# Mutating a nanobody against a plant leucine-rich repeat protein

The site posed a problem of mixed chemistry. Aromatic side chains, which favor burial, lay among charged groups, which are costly to bury without a partner. The target was a leucine-rich repeat-containing N-terminal plant-type domain-containing protein from Cupressales, or possibly one domain of it. Every structure and binding effect described here was computed, not measured.

Target sequence: MAASTPSTWIFVYSLVAGFVIGNLLSTPCHANEEGDALIDVKNMMHDPQNVLQSWDPSLVDPCTWFRITCDNNGRVTRIDLALSGLSGTLSPRIGDLPNLQYLHLFRNSLSGNLPTSLGKLKNLIALTVNGNKFSGNIPTSITQLSHLRFLDLSDNQLSGPVPTGGSLSRFGYDR

Starting nanobody: QVQLQESGGGLVQPGGSLRLSCAASGTFFIILLMGWYRQAPGKERELVASITDRGSTKYAESVEGRFTISRDNVKNTLYLQMNSLKPEDTAMYYCRDIVDDSWGQGTQVTVSS

Numbering ran sequentially along each chain, without an antibody scheme. Each step mutated the incumbent, the best nanobody so far, and was compared with it.

## Step 1: F28→P + L33→Q + D100→S

Predicted binding was greatly reduced, and no reliable pose emerged. In CDR1, F28 had rested against target F66 and R67, while L33 had no stable contact. D100, in CDR3, had formed a salt bridge with target R78 and a hydrogen bond with H104. Proline removed the aromatic ring and serine the charge, and either could have mattered.

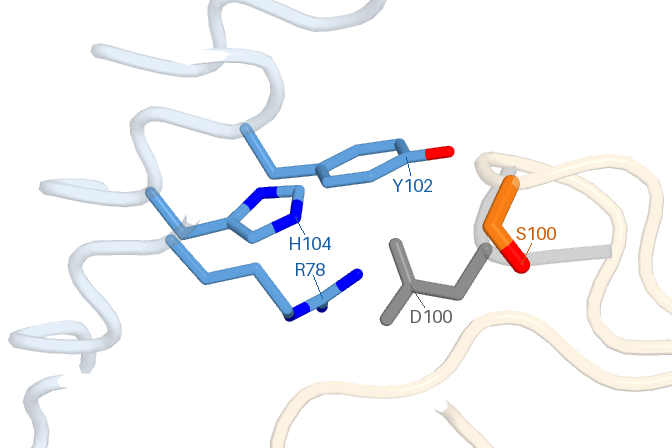
D100→S beside target R78, Y102 and H104, with the old side chain gray, the new one orange and target residues blue. Here and below, any dashes link polar atoms that lie close in one sampled model; only those that persist from model to model count as bonds in the text.

## Step 2: F28→Y + D53→G

This pair scored far below the incumbent, with its placement uncertain. Tyrosine added only a hydroxyl to the ring beside target F66 and R67. Glycine removed the CDR2 carboxylate paired with target R107, a plausible but unisolated cause.

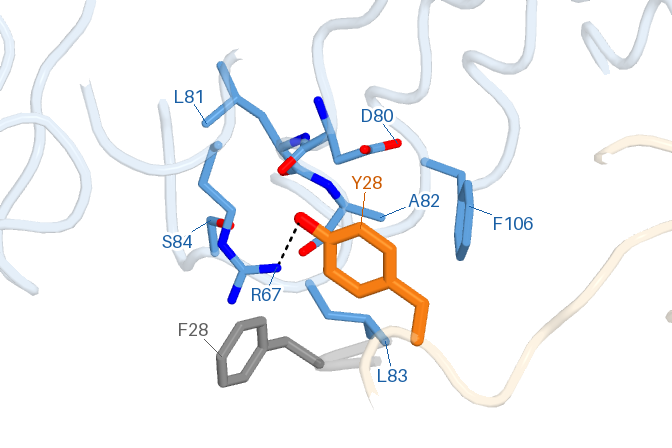
F28→Y near target R67, D80, L83 and F106.

## Step 3: F28→D + D100→E

The result was a large predicted loss and no dependable complex. Aspartate exchanged the ring at target F66 and R67 for a small anion. Glutamate kept the charge facing target R78 but lengthened its reach. Complementary charges alone did not secure this design.

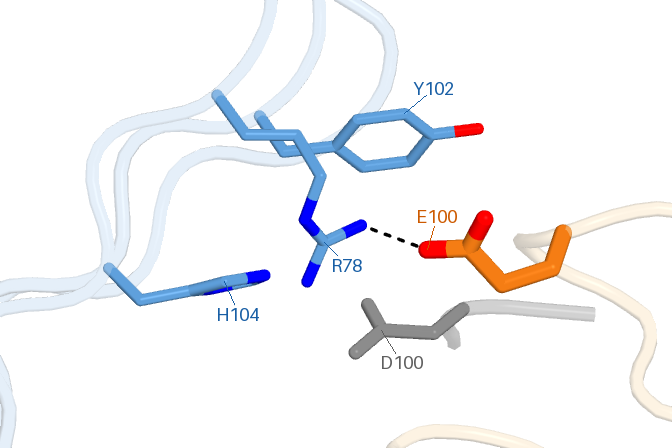
D100→E with target R78, Y102 and H104.

## Step 4: F29→W + D100→Y

Predicted binding fell sharply, leaving the pose unresolved. Binder F29 had lain against target D80, A82 and F106, where tryptophan may have been too bulky. Tyrosine also gave up the charge pairing with target R78.

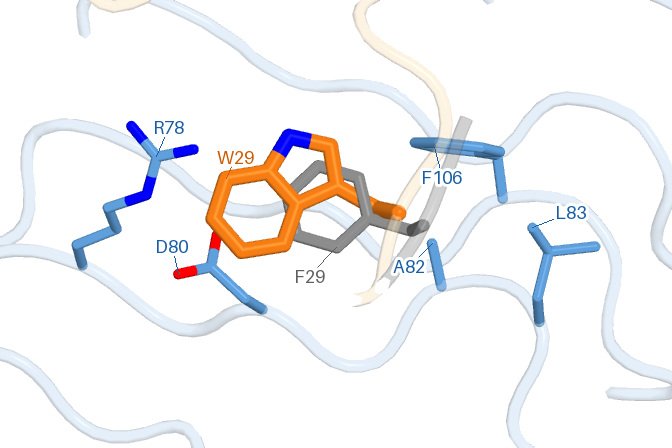
F29→W among target R78, D80, A82, L83 and F106.

## Step 5: I30→R + R54→V + V99→S

The variant scored far lower and could not be docked with confidence. Binder I30 had touched target L83, and V99 had touched target F150, so both nonpolar contacts received polar replacements. Valine removed R54's salt bridge with target D155, along with its likely repulsion from R107.

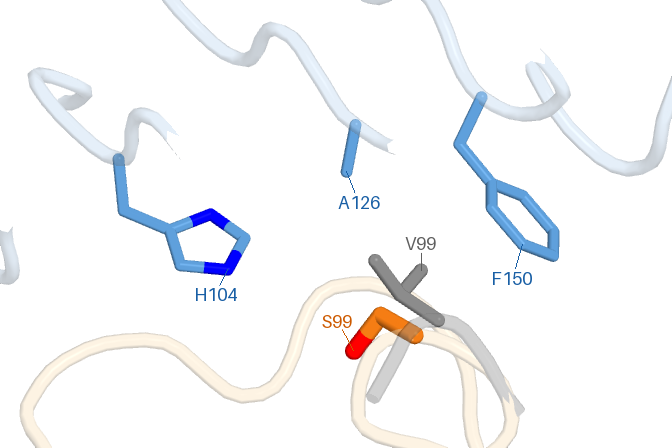
V99→S, laid onto the earlier design's pose, near target H104, A126 and F150.

## Step 6: F28→D + V99→W

A large predicted loss followed, without a trustworthy pose. The binder again lost its ring at target F66 and R67, while a bulky indole replaced the compact valine against target F150. Crowding was possible, though unconfirmed.

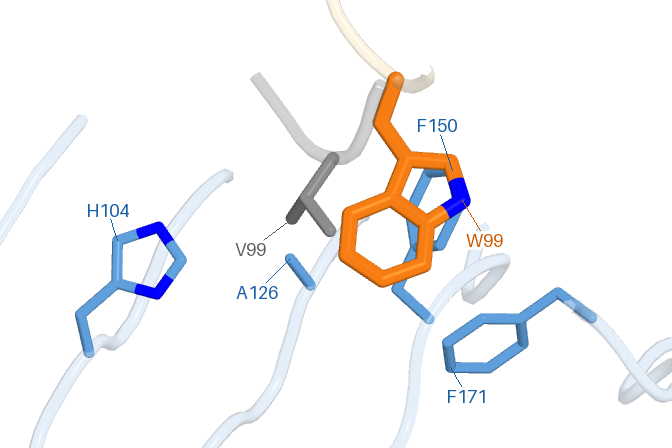
V99→W, laid onto the earlier design's pose, near target H104, A126, F150 and F171.

## Step 7: L32→Y + R54→N

Predicted binding improved, and this variant became the incumbent. In CDR1, Y32 kept leucine's packing against target F106 and T128 and also reached D152, forming a hydrogen bond. A ring tipped with a hydroxyl suited that partly nonpolar, partly acidic patch. N54 only grazed target R107, giving up the D155 salt bridge but removing a close pair of positive charges. Either mutation could have supplied the gain.

The pose shifted too. Binder D53 now packed against target F106 and binder V99 against target Y102, while binder D100 lost its hydrogen bond to target H104.

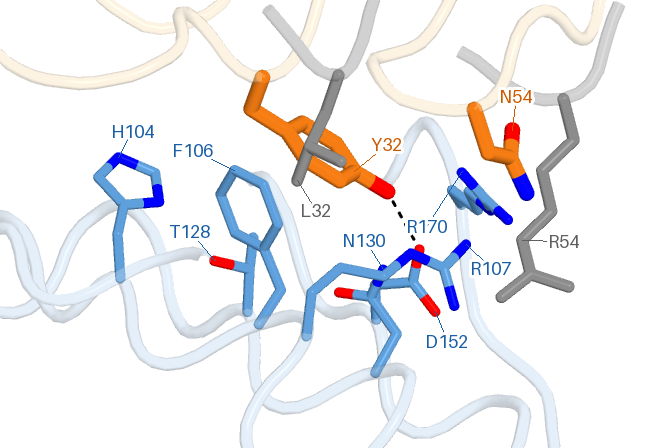
L32→Y + R54→N with target F106, R107, T128 and D152.

## Step 8: T27→N + L33→I

Predicted binding was reduced. In CDR1, T27 had made no lasting contact, whereas N27 hydrogen-bonded to target R67 and to the backbone of R67 and I68. Position 33 lost its faint touch on target F150, and binder F29 picked up target V51 and S84. These mostly added contacts did not explain the loss.

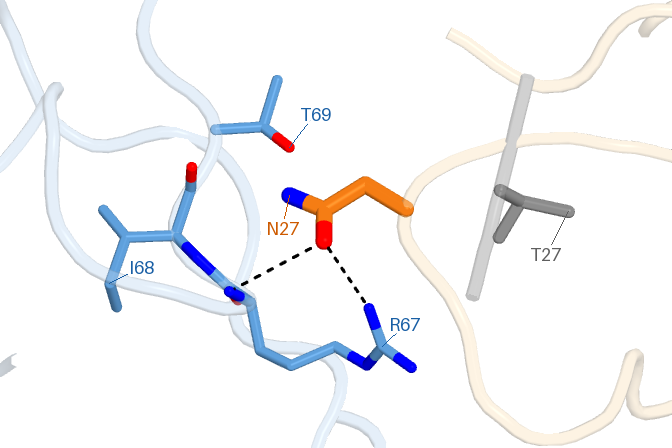
T27→N beside target R67, I68 and T69.

## Step 9: Y32→V + D53→I + V99→Y

This combination scored far below the incumbent and had no settled pose. V32 could not hydrogen-bond to target D152, and I53 could not pair with target R107. Tyrosine also enlarged the side chain against target Y102 and F150, so the loss had several possible sources.

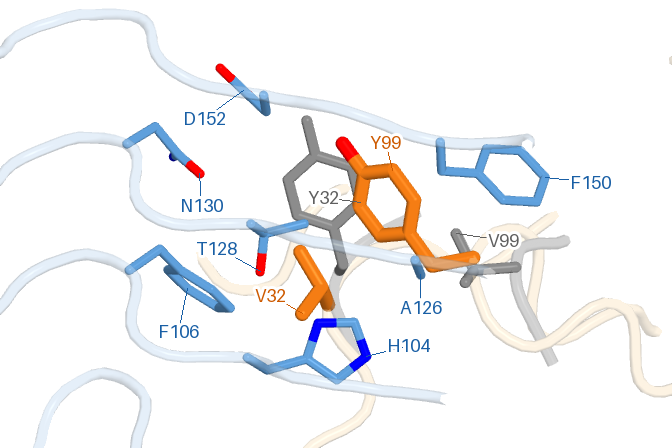
V99→Y and Y32→V near target H104, F106, F150 and D152.

## Step 10: Y32→F + L33→I + V99→K

Predicted binding was strongly reduced, and the binder's position was unclear. Phenylalanine kept the ring but lacked the hydroxyl for target D152. Lysine put a charge where valine had met target Y102 and F150, while position 33 changed branching near F150. The hydroxyl's own worth could not be separated out.

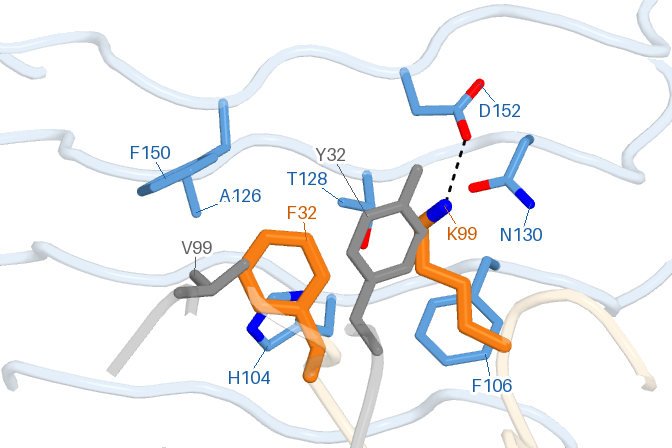
Y32→F and V99→K near target F106, T128, F150 and D152.

## Step 11: Y32→P + N54→R + V99→I

The predicted loss was large, with no credible pose. Proline removed the ring and hydroxyl that had engaged target F106 and D152, and probably constrained CDR1. Arginine restored a positive charge near target R107. Those changes masked any effect of the conservative isoleucine at target Y102 and F150.

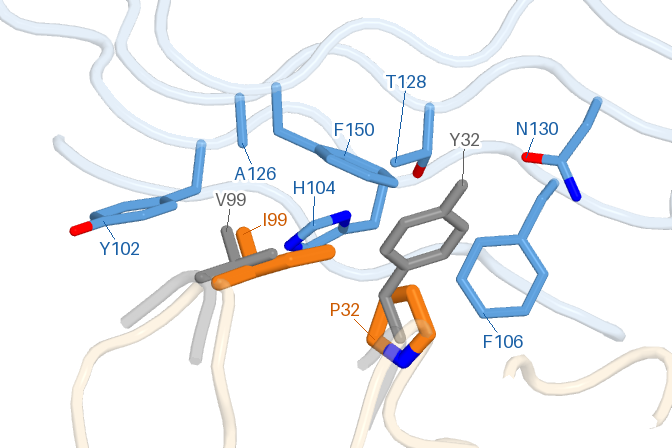
V99→I and Y32→P near target Y102, F106, T128 and F150.

## Step 12: F28→D + F29→R + D100→E

Predicted binding was essentially unchanged, and the incumbent stayed. D28 traded packing on target F66 for a salt bridge and a backbone hydrogen bond with R67. R29 kept F29's contact with target D80, but lost R67 and approached the like-charged R78. E100 preserved the salt bridge to target R78.

Elsewhere, binder D53 hydrogen-bonded to target N130, binder K58 paired with target D174, and binder R96 bonded to the backbone of target Y173. Gains and losses may have balanced. Both acidic mutations had appeared in step 3, so their tolerance apparently depended on the surrounding sequence.

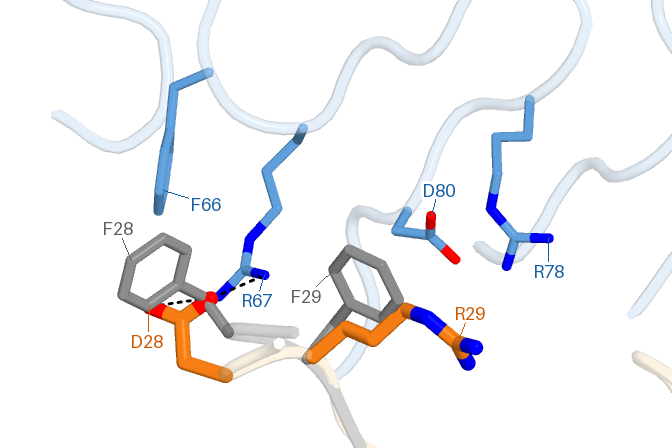
F29→R and F28→D with target F66, R67, R78 and D80.

## Step 13: F28→W + I30→T + D100→L

The design scored far lower, and no convincing pose was found. Tryptophan enlarged the ring at target F66, and threonine offered less nonpolar surface to target L83 and F106. Leucine abolished the salt bridge to target R78, like the other neutral replacements at binder position 100.

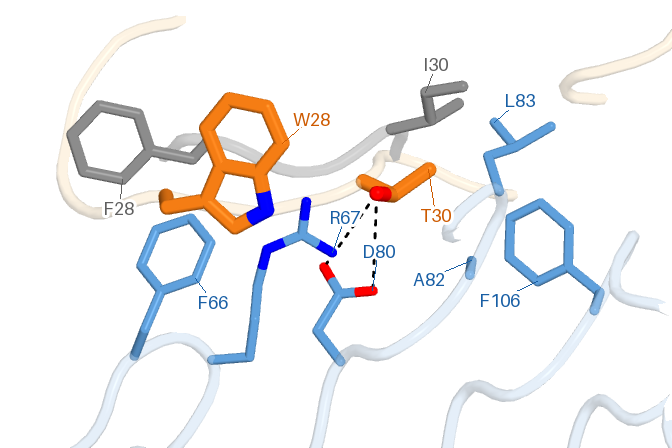
I30→T and F28→W near target F66, R67, L83 and F106.

## Step 14: F29→Y + Y32→E + I98→M

Predicted binding dropped steeply. In a shifted pose, Y29 kept target D80 and exchanged contact with R67 for packing and a hydrogen bond with R78. E32 touched target F106 and F150 and hydrogen-bonded to N130, but put a negative charge beside D152, tyrosine's former partner. That repulsion probably contributed.

In CDR3, M98 only brushed target F150, against which isoleucine had packed. Binder V99 lost target Y102, while binder D100 gained that contact and a hydrogen bond to target H104.

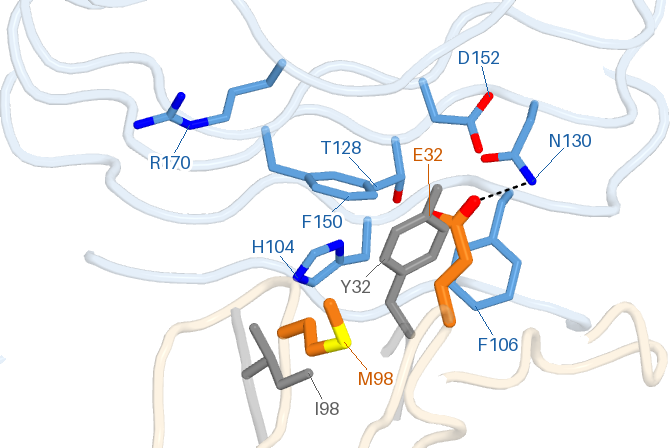
Y32→E and I98→M with target F106, N130, F150 and D152.

## Step 15: T27→N + F29→A + L33→I

This set gave a predicted gain and became the incumbent. N27 again hydrogen-bonded to the backbone of target R67 and I68, and I33 now packed against target Y173. A29 gave up phenylalanine's packing on target R67 and D80, only lightly touching R67, A82 and L83.

The sole difference from step 8 was F29→A, so alanine turned a loss into a gain in this background. The smaller side chain may have let CDR1 seat better, with binder F28 now against target D80.

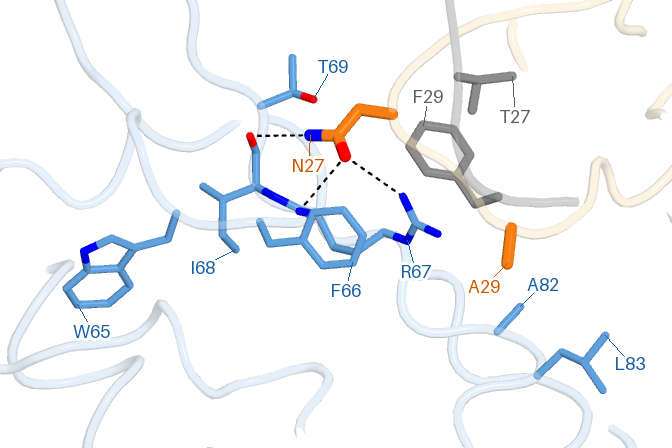
T27→N and F29→A near target R67, I68, A82 and L83.

## The resulting nanobody

The best design carried T27→N + F29→A + L32→Y + L33→I + R54→N. It scored far above the start, and its interface was predicted with confidence.

Final sequence: QVQLQESGGGLVQPGGSLRLSCAASGNFAIIYIMGWYRQAPGKERELVASITDNGSTKYAESVEGRFTISRDNVKNTLYLQMNSLKPEDTAMYYCRDIVDDSWGQGTQVTVSS

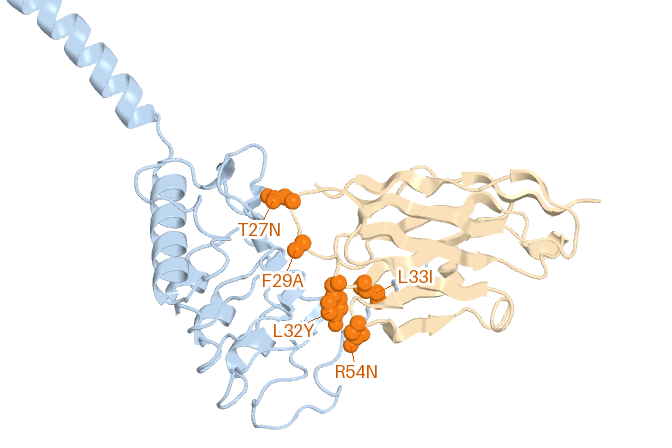
The whole final complex, with the target pale blue, the binder pale orange and side chains differing from the start as orange spheres.

## What this target wants from a binder

The predictions favored a CDR1 that mixed packing with well-placed hydrogen bonds. Binder N27 offered an amide to the backbone of target R67 and I68, alongside a small residue at 29. Binder F28 covered target D80, and the nonpolar I30 met target L83 and F106. Binder Y32 laid its ring against target F106, T128 and L168 and hydrogen-bonded to D152.

Acids at binder positions 53 and 100 answered target R107 and R78, and position 54 was neutral. The branched, nonpolar I33, I98 and V99 together covered target Y173, F150 and Y102. Framework residues Y37, R45 and L47 held the target's Y173–R175 stretch, though they were never varied.

The predictions disfavored designs that neutralized either acid, put a negative charge beside target D152, made position 30 polar, or placed bulky or polar residues at 99. These cautions came from combined mutations and remained inferences. The clearest comparison concerned binder position 29, where alanine scored above phenylalanine once N27 and I33 were present.